Edits to an antibody Fv against a BRCT domain-containing protein

The target is a BRCT domain-containing protein from Clostridium sardiniense: MENNICKNIFDGKVIVFTGTMRESISKMREIAVNYGAKTPKAVSTRTNLVVVGKNPGKKLTKARELRIDVISEDEFWEKLSL

Starting Fv, with VH and VL each numbered sequentially: VH: DVQLQESGPSLVKPSQTLSLTCSVTGDSGSFLVQSWIRKFPGNRLEYMGFVLFDGNTGYNPSLKSRISITRDTSKNQYYLDLNSVTTEDTATYYCANLAEGYWGQGTLVTVSA VL: DIVLTQSPATLSVTPGNSVSLSCRASQSVDDSLHWYQQKSHESPRLLIKYTDERASGIPSRFSGSGSGTDFTLSINSVETEDFGMYFCQQREKPIRTFGGGTKLEIK

Folding the sequences together gives this model.
């Protein structure tokens, strides 16, 4: 039985990480890729989700202007059932 | 402060299963992704696959029918099984945490009759 | 599979000169291209992550650039300790792939 049914939680999602988090942004990008995401540095009209830590700056502002869903670092881990 | 060490046999016969262990020491919190990579004679690197903190795995398609990567979080150990080996599987095998850039020393496994 | 093609296969340089190593991807990897150095009898050492971010402890003479399908590792004023193999790696897909390597050797 395969135990990786959640393998593609982010399949095809374009996710941008910004701000200061408990885990490094590099680590968070890597785990997101393993669950199917694309993780560019810049927010664009293709962005589906922005994950924010402390002091997220202009990327959060742009996400709100483009009406992109925004979640916290904790909410990101909750999507992975942590 | 994190250290990775590969262990297992250095010589395996064709058609057998190659089994390696990666032991991780050091205090670094959660271990999110562990990978296995091998280097063939002639310096070609091949990414074999990974296991995530939740047990999910991904395997190189060239190895998918032969490879299994597992973990034992209570021992902080990660395992590679490669079935039905041939001499073409002779390589140095590394375990690695690629996000942090930690690699083990590597262990040479020779597949020979 | 994303194929990474490194060129040249071998690059001879006199210490003190600067060099550039090329890595081309068969399809876009966005900025998810990393560089490793591997000297004889050592494990790979991460130099550059995500195109242009130096890993911890990497001297400033190493720099990376590029995007999409074309990437460059630059080494300003090569030192004798820099000779060895250099590999690129993509992390755009969960199954990573490596380039074939460039051997940097003394001229």
């Amino acid at each position: 039985m395969e135990n990786n049914i959640c393998k593609n939680i982010f399949d095809g999602k374009v996710i941008v990480f910004t701000g200061t988090m408990r885990e490094s942004i590099s680590k968070m990008r890597e785990i997101a890729v393993n669950y199917g995401a694309k993780t560019p540095k810049a927010v664009s009209t293709r962005t589906n989700l922005v994950v924010v830590g402390k002091n997220p700056g202009k990327k959060l502002t742009k996400a709100r202007e483009l009406r992109i869903d925004v979640i916290s670092e904790d909410e990101f881990w909750e999507k992975l059932s942590l | 402060d994190v250290q990775l060490q590969e262990s297992g046999p250095s010589l395996v016969k064709p058609s057998q299963t190659l089994s390696l262990t990666c032991s991780v020491t050091g205090d670094s919190g959660s271990f999110l992704v562990q990978s296995w990579i091998r280097k063939f004679p002639g310096n070609r690197l091949e990414y074999m696959g990974f296991v995530l903190f939740d047990g999910n795995t991904g395997y190189n398609p060239s190895l998918k029918s032969r490879i299994s990567i597992t973990r034992d979080t209570s021992k902080n150990q990660y395992y590679l099984d490669l079935n039905s080996v041939t001499t073409e599987d002779t390589a140095t095998y590394y375990c690695a945490n690629l996000a942090e850039g930690y690699w083990g020393q590597g262990t040479l496994v020779t597949v020979s009759a | 599979d994303i194929v990474l093609t490194q060129s040249p296969a071998t690059l001879s340089v006199t210490p003190g000169n600067s060099v550039s190593l090329s890595c081309r991807a068969s399809q876009s990897v966005d900025d998810s291209l990393h560089w490793y150095q591997q000297k004889s009898h050592e494990s790979p050492r991460l130099l550059i992550k995500y195109t242009d971010e130096r890993a911890s402890g990497i001297p400033s003479r190493f720099s990376g650039s590029g995007s999409g399908t074309d990437f460059t590792l630059s080494i300003n004023s090569v030192e004798t300790e820099d000779f060895g193999m250099y590999f690129c790696q993509q992390r755009e897909k969960p199954i990573r792939t490596f380039g074939g390597g460039t051997k940097l050797e003394i001229k």

All structures and outcomes here are computed, not measured.

Design 1 is the variant VH Ala99→Arg / VL Arg91→Tyr. Predicted verdict: strongly destabilizing for binding. In the starting template, VH Ala99 rests against target Lys27 and Glu30, and VL Arg91 forms a salt bridge with that glutamate. The variant cannot be placed reliably on the target, so contacts offer no explanation.

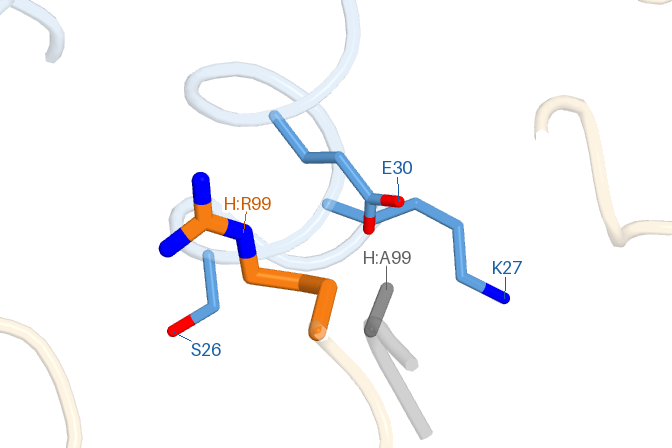
VH Ala99→Arg beside target Ser26, Lys27 and Glu30, with the old side chain gray, the new one orange and target residues blue. Throughout, dashed lines are the polar contacts of just the one model drawn; the text counts only contacts that most of the models share.

Design 2. Predicted affinity class for VL Glu92→Tyr: greatly improved. The glutamate both lies against target Lys38 and pairs with its charge, while tyrosine keeps only the packing. An aromatic face may suit the lysine's long aliphatic stem better than an exposed charge does. This design becomes the template.

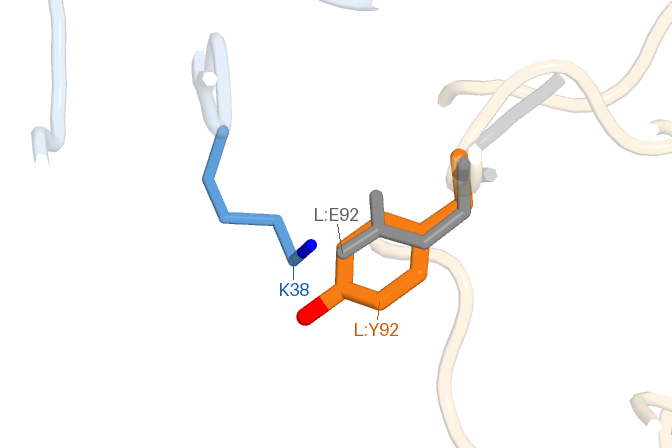
VL Glu92→Tyr beside target Lys38.

Design 3. With VH Gln34→Leu / VH Asp54→Asn, predicted affinity falls. Neither residue at VH 34 makes a lasting target contact. VH Asn54 hydrogen-bonds to target Tyr35, which the aspartate only grazes. These contacts do not explain the decline, and either edit could be responsible.

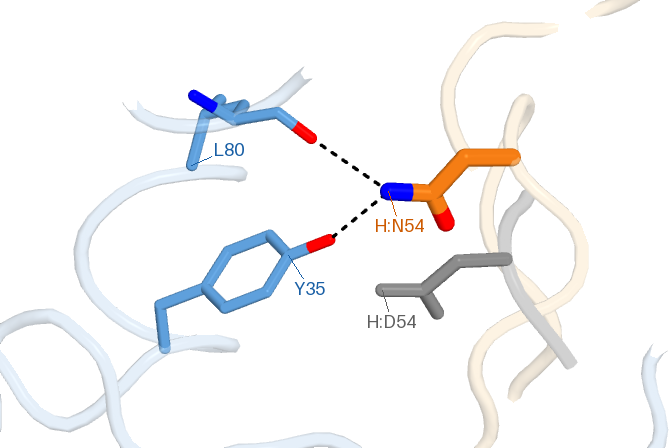
VH Asp54→Asn with target Tyr35 and Leu80.

Design 4 is the variant VH Phe50→Ser. Predicted verdict: strongly destabilizing for binding. The phenylalanine only brushes target Asn34, yet the serine variant has no dependable binding pose. The ring may matter mainly as a support for the surrounding binder loops.

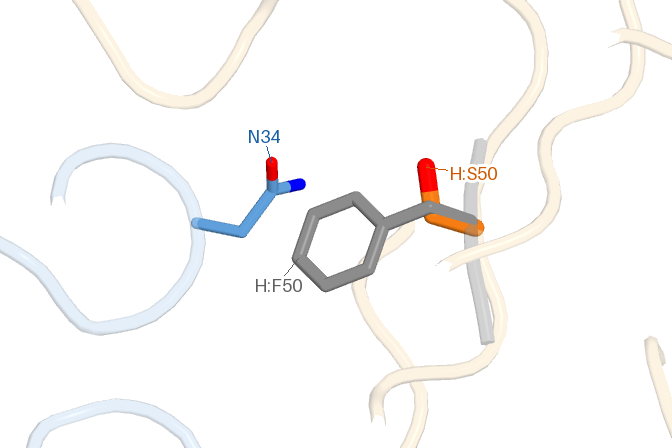
VH Phe50→Ser near target Asn34, with the variant laid onto the template's pose.

Design 5. Predicted affinity class for VL Tyr92→Thr: compromised. Packing against target Lys38 gives way to faint contact with target Val33 and Ala37. Threonine is probably too short to cover the lysine from this position in CDR-L3.

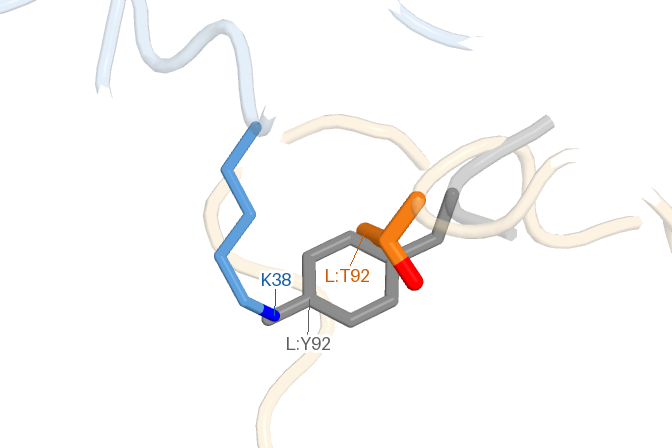
VL Tyr92→Thr beside target Lys38.

Design 6. With VL Arg96→Pro, modelled affinity falls. The arginine makes a salt bridge to target Glu30 and a hydrogen bond to target Asn34, one helical turn apart. Proline holds neither, which likely accounts for the loss, though it may also constrain the loop.

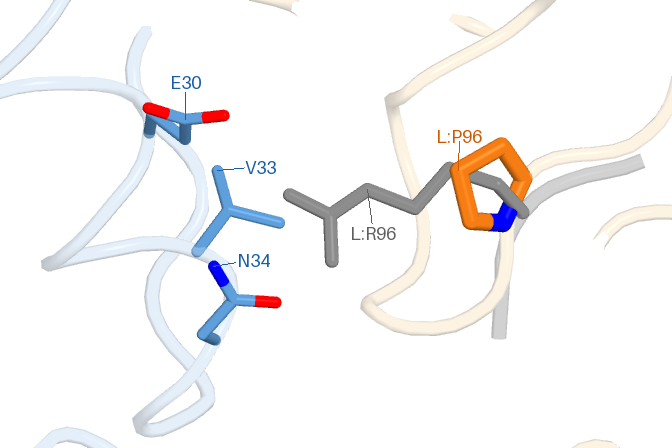
VL Arg96→Pro with target Glu30, Val33 and Asn34.

Design 7 is the variant VL Arg91→Thr / VL Pro94→His. Predicted verdict: strongly destabilizing for binding. VL 91 gives up its packing and salt bridge with target Glu30 and just reaches target Val33. VL His94 sits against that valine, as the proline does. Losing proline's rigidity or adding a branched threonine could disturb CDR-L3, so the missing salt bridge need not be the cause.

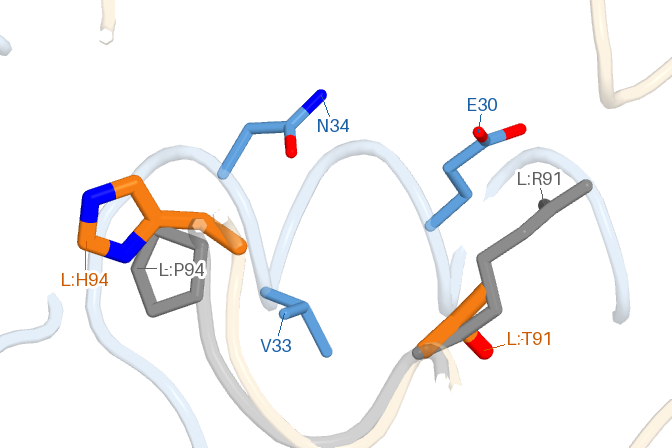
VL Arg91→Thr / VL Pro94→His with target Glu30, Val33 and Asn34.

Design 8. Predicted affinity class for VH Leu52→Phe / VL Tyr92→Glu: severely compromised. In the template, VH Leu52 lies against target Asn34 and Tyr35, and VL Tyr92 against target Lys38. No trustworthy pose emerges for the variant. Undoing the edit of design 2 probably contributes, while the effect of the phenylalanine is unresolved.

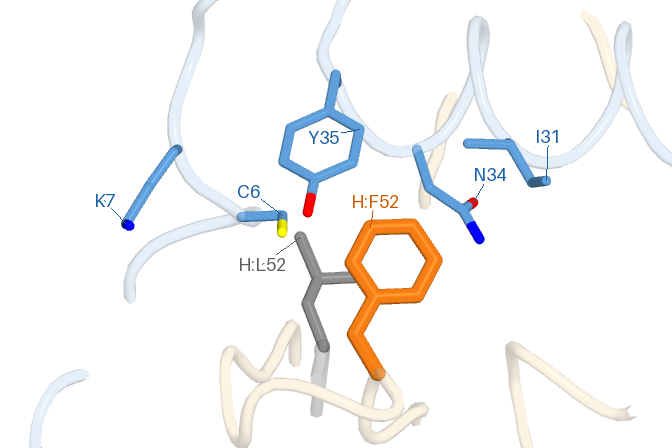
VH Leu52→Phe among target Cys6, Lys7, Ile31, Asn34 and Tyr35.

Design 9. With VH Glu100→Asp / VL Arg91→Ala, predicted affinity rises. The shorter VH Asp100 keeps the packing and salt bridge with target Lys27 and, in this model, avoids a close approach to the like charge of target Glu23. VL Ala91 loses the salt bridge to target Glu30 and hardly meets the target. Meanwhile VH Ala99 gains contact with target Ile31, and VL Tyr50 hydrogen-bonds to the backbone of target Glu30. Smaller side chains may let the helix settle better, though neither edit is tested alone. Both enter the template.

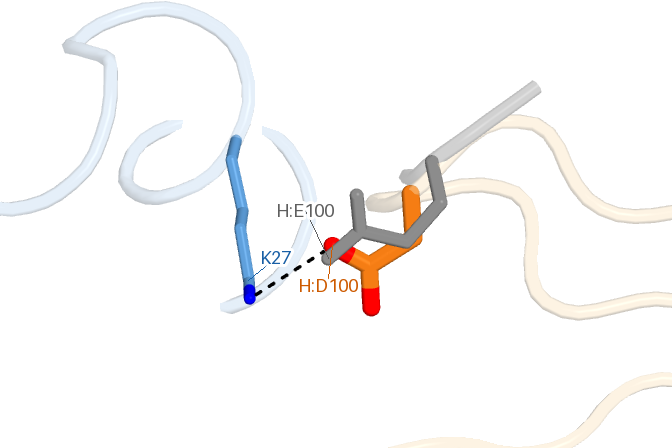
VH Glu100→Asp beside target Lys27.

Design 10 is the variant VH Asn56→Ser. Predicted verdict: roughly neutral for binding. Asparagine skims target Cys6, and serine skims target Cys6 and Lys7. This position seems to contribute little with either small polar residue. The template keeps asparagine.

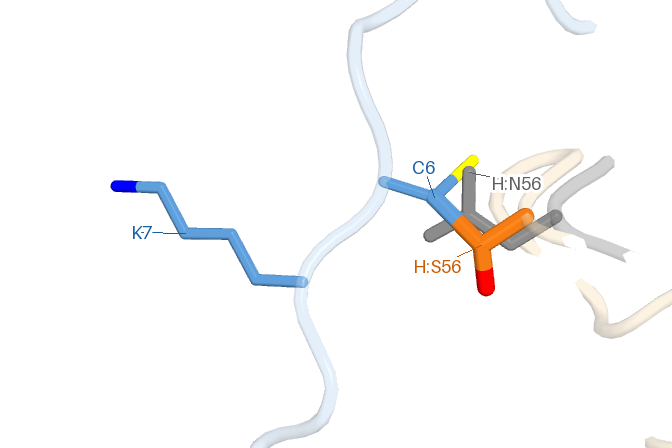
VH Asn56→Ser near target Cys6 and Lys7.

Design 11. Predicted affinity class for VL Ser32→Asp / VL Pro94→Tyr: severely compromised. VL Asp32 turns a marginal contact with target Arg29 into a salt bridge, and VL Tyr94 keeps the packing against target Val33. However, the binder shifts, and VH loses contacts with target Ile31, Asn34 and Leu82 while forming others. As in design 7, replacing the proline may alter the loop, but its effect is not isolated.

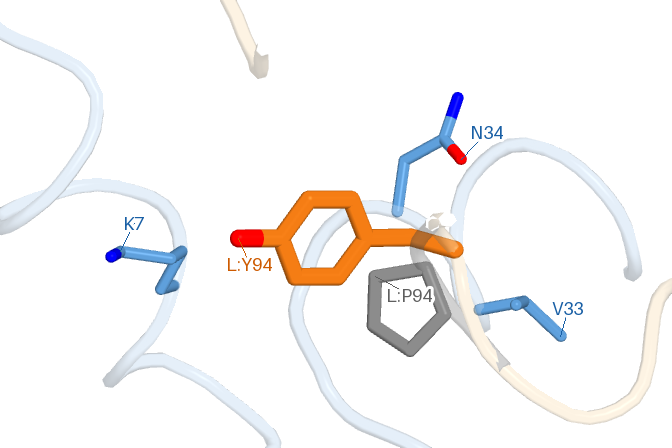
VL Pro94→Tyr with target Lys7, Val33 and Asn34.

Design 12. With VH Ala99→Leu / VL Tyr50→Ser, computed affinity falls. VH Leu99 retains contact with target Ile31 and adds target Glu30. At VL 50, packing across target Ser26, Arg29 and Glu30 and a hydrogen bond to the backbone give way to a hydrogen bond with target Ser26. Serine may cover too little of the helix, or leucine may displace its neighbor VH Asp100, which stops packing against target Lys27.

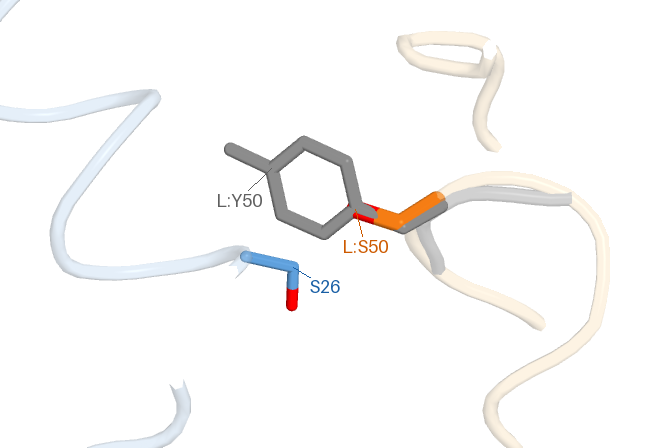
VL Tyr50→Ser beside target Ser26, with the template binder laid onto the new pose.

Design 13 is the variant VH Leu32→Val / VL Tyr50→Asn. Predicted verdict: stabilizing for binding. VH Val32 stays on target Ile31 and Leu82 and trades target Trp77 for Tyr35. VL Asn50 leaves target Ser26 and Glu30, keeps the packing against target Arg29 and adds a hydrogen bond to it, along with a backbone hydrogen bond to target Lys41. VL Asp30 also gains contact with target Pro40 and a salt bridge to target Arg46. A better polar match to this basic patch is a plausible reason, though the valine may contribute too. Both edits join the template.

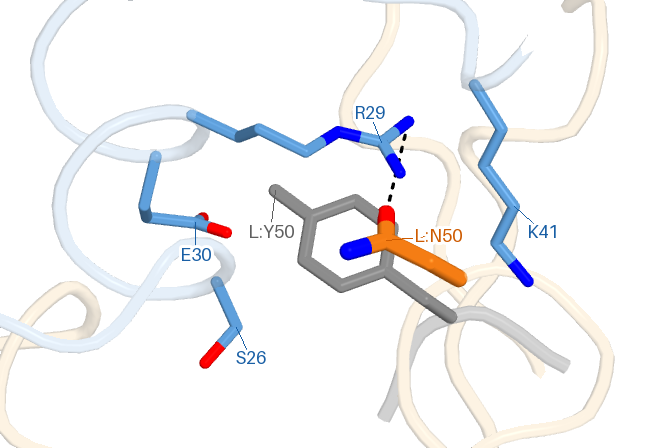
VL Tyr50→Asn among target Ser26, Arg29, Glu30 and Lys41.

Design 14. Predicted affinity class for VH Leu52→Met: essentially unaltered. Leucine contacts target Tyr35, and the flexible methionine also reaches target Ile31 and Asn34. Packing is lost at VH Val32, Val33 and Leu98, so gains and losses may cancel. Leucine stays.

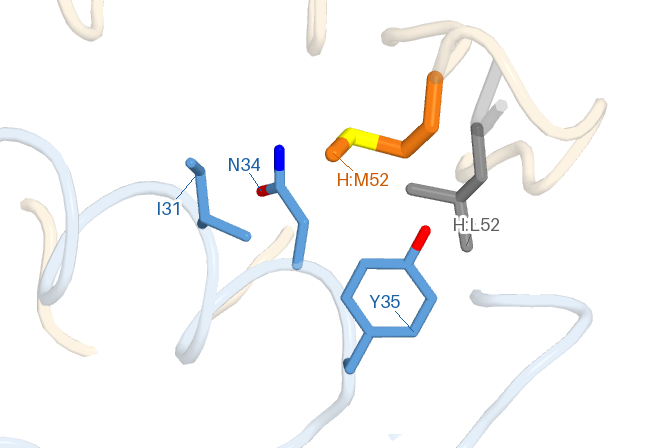
VH Leu52→Met with target Ile31, Asn34 and Tyr35.

Design 15. With VH Val33→Ser / VL Ser32→Arg, predicted affinity falls sharply. VH 33 exchanges packing against target Asn34 for a hydrogen bond. VL Arg32 gains a salt bridge to target Glu30, but places a positive charge against target Arg29, where serine makes a hydrogen bond. The pose moves, perhaps because of this bulk and repulsion, although the lost valine packing may also count.

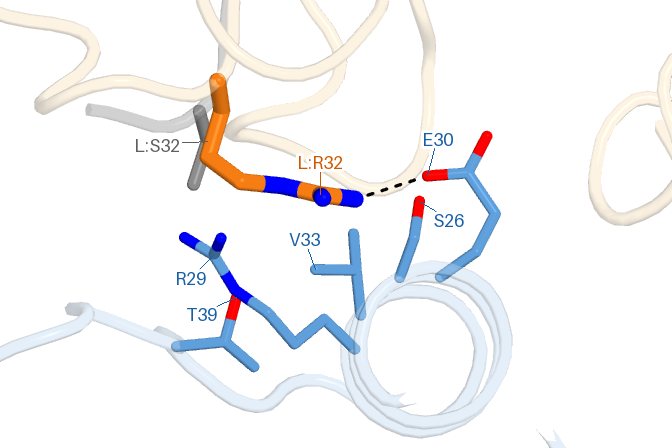
VL Ser32→Arg among target Ser26, Arg29, Glu30, Val33 and Thr39.

Design 16 is the variant VH Ala99→Asp / VL Asp30→Leu. Predicted verdict: strongly destabilizing for binding. VH Ala99 fits against target Glu30 and Ile31, whereas aspartate brings a like charge next to that glutamate. VL Leu30 still touches target Pro40 but cannot keep the salt bridge with target Arg46. Both edits look electrostatically costly, in unknown proportions.

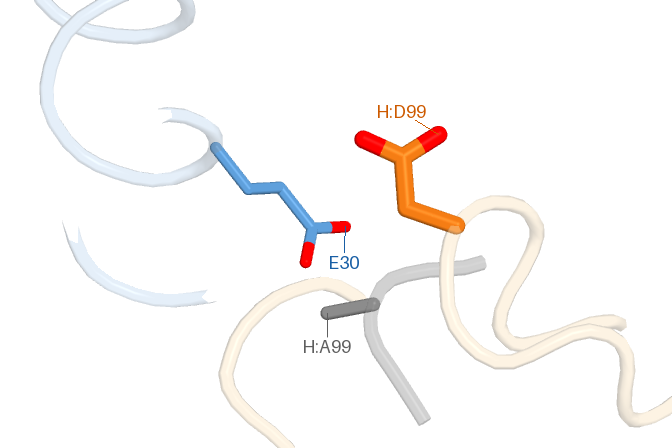
VH Ala99→Asp beside target Glu30, with the template binder laid onto the new pose.

Design 17. Predicted affinity class for VL Glu53→Asp: essentially unaltered. The shorter acid no longer packs against target Lys41 but preserves the salt bridge, suggesting that length matters little here. The template keeps glutamate.

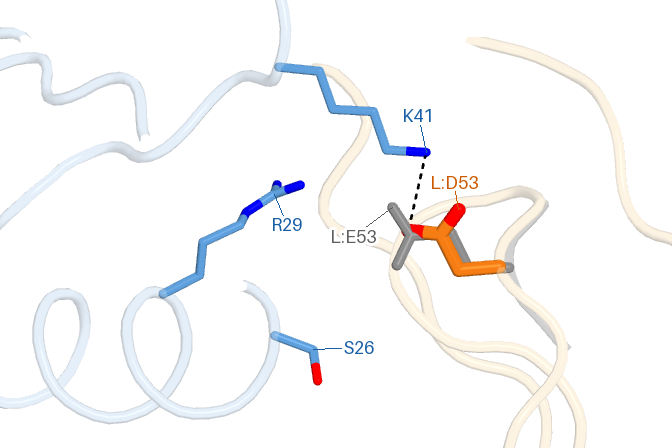
VL Glu53→Asp with target Ser26, Arg29 and Lys41.

The best overall is design 13, which has a confidently modelled interface and is predicted to bind far better than the start. It carries VH Leu32→Val / VH Glu100→Asp / VL Tyr50→Asn / VL Arg91→Ala / VL Glu92→Tyr.

Final sequence: VH: DVQLQESGPSLVKPSQTLSLTCSVTGDSGSFVVQSWIRKFPGNRLEYMGFVLFDGNTGYNPSLKSRISITRDTSKNQYYLDLNSVTTEDTATYYCANLADGYWGQGTLVTVSA VL: DIVLTQSPATLSVTPGNSVSLSCRASQSVDDSLHWYQQKSHESPRLLIKNTDERASGIPSRFSGSGSGTDFTLSINSVETEDFGMYFCQQAYKPIRTFGGGTKLEIK

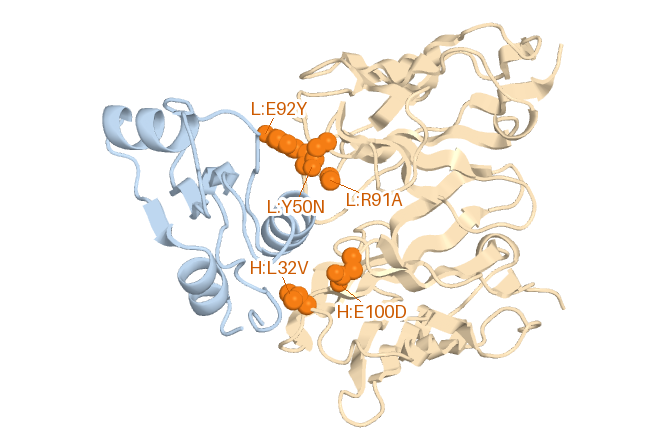
The whole final complex, with the target pale blue, the binder pale orange and side chains that differ from the start as orange spheres.

The predictions favor a binder that grips the target helix from Ser26 to Tyr35, with nonpolar contacts on one side and polar ones on the other. Hydrophobic VH Val32, Leu52 and Phe53 cover target Ile31, Tyr35 and Leu82. The acids VL Asp30, Asp31, Asp52 and Glu53, with neutral polar VL Ser32 and Asn50, meet target Arg29, Lys41 and Arg46. Between them, VL Arg96 holds target Glu30 and Asn34, small VH Ala99 fits against the helix, and VH Asp100 pairs with target Lys27, although it lies near target Glu23 in the final model.

Single edits give the clearest predicted preferences: tyrosine at VL 92 against target Lys38, arginine at VL 96 and phenylalanine at VH 50. Conservative swaps are tolerated at VH 52, VH 56 and VL 53. Less certainly, paired edits favor alanine at VL 91 and argue against replacing VL Pro94, removing the acid at VL 30, or putting bulk or charge at VH 99 or VL 32, even where a new salt bridge forms.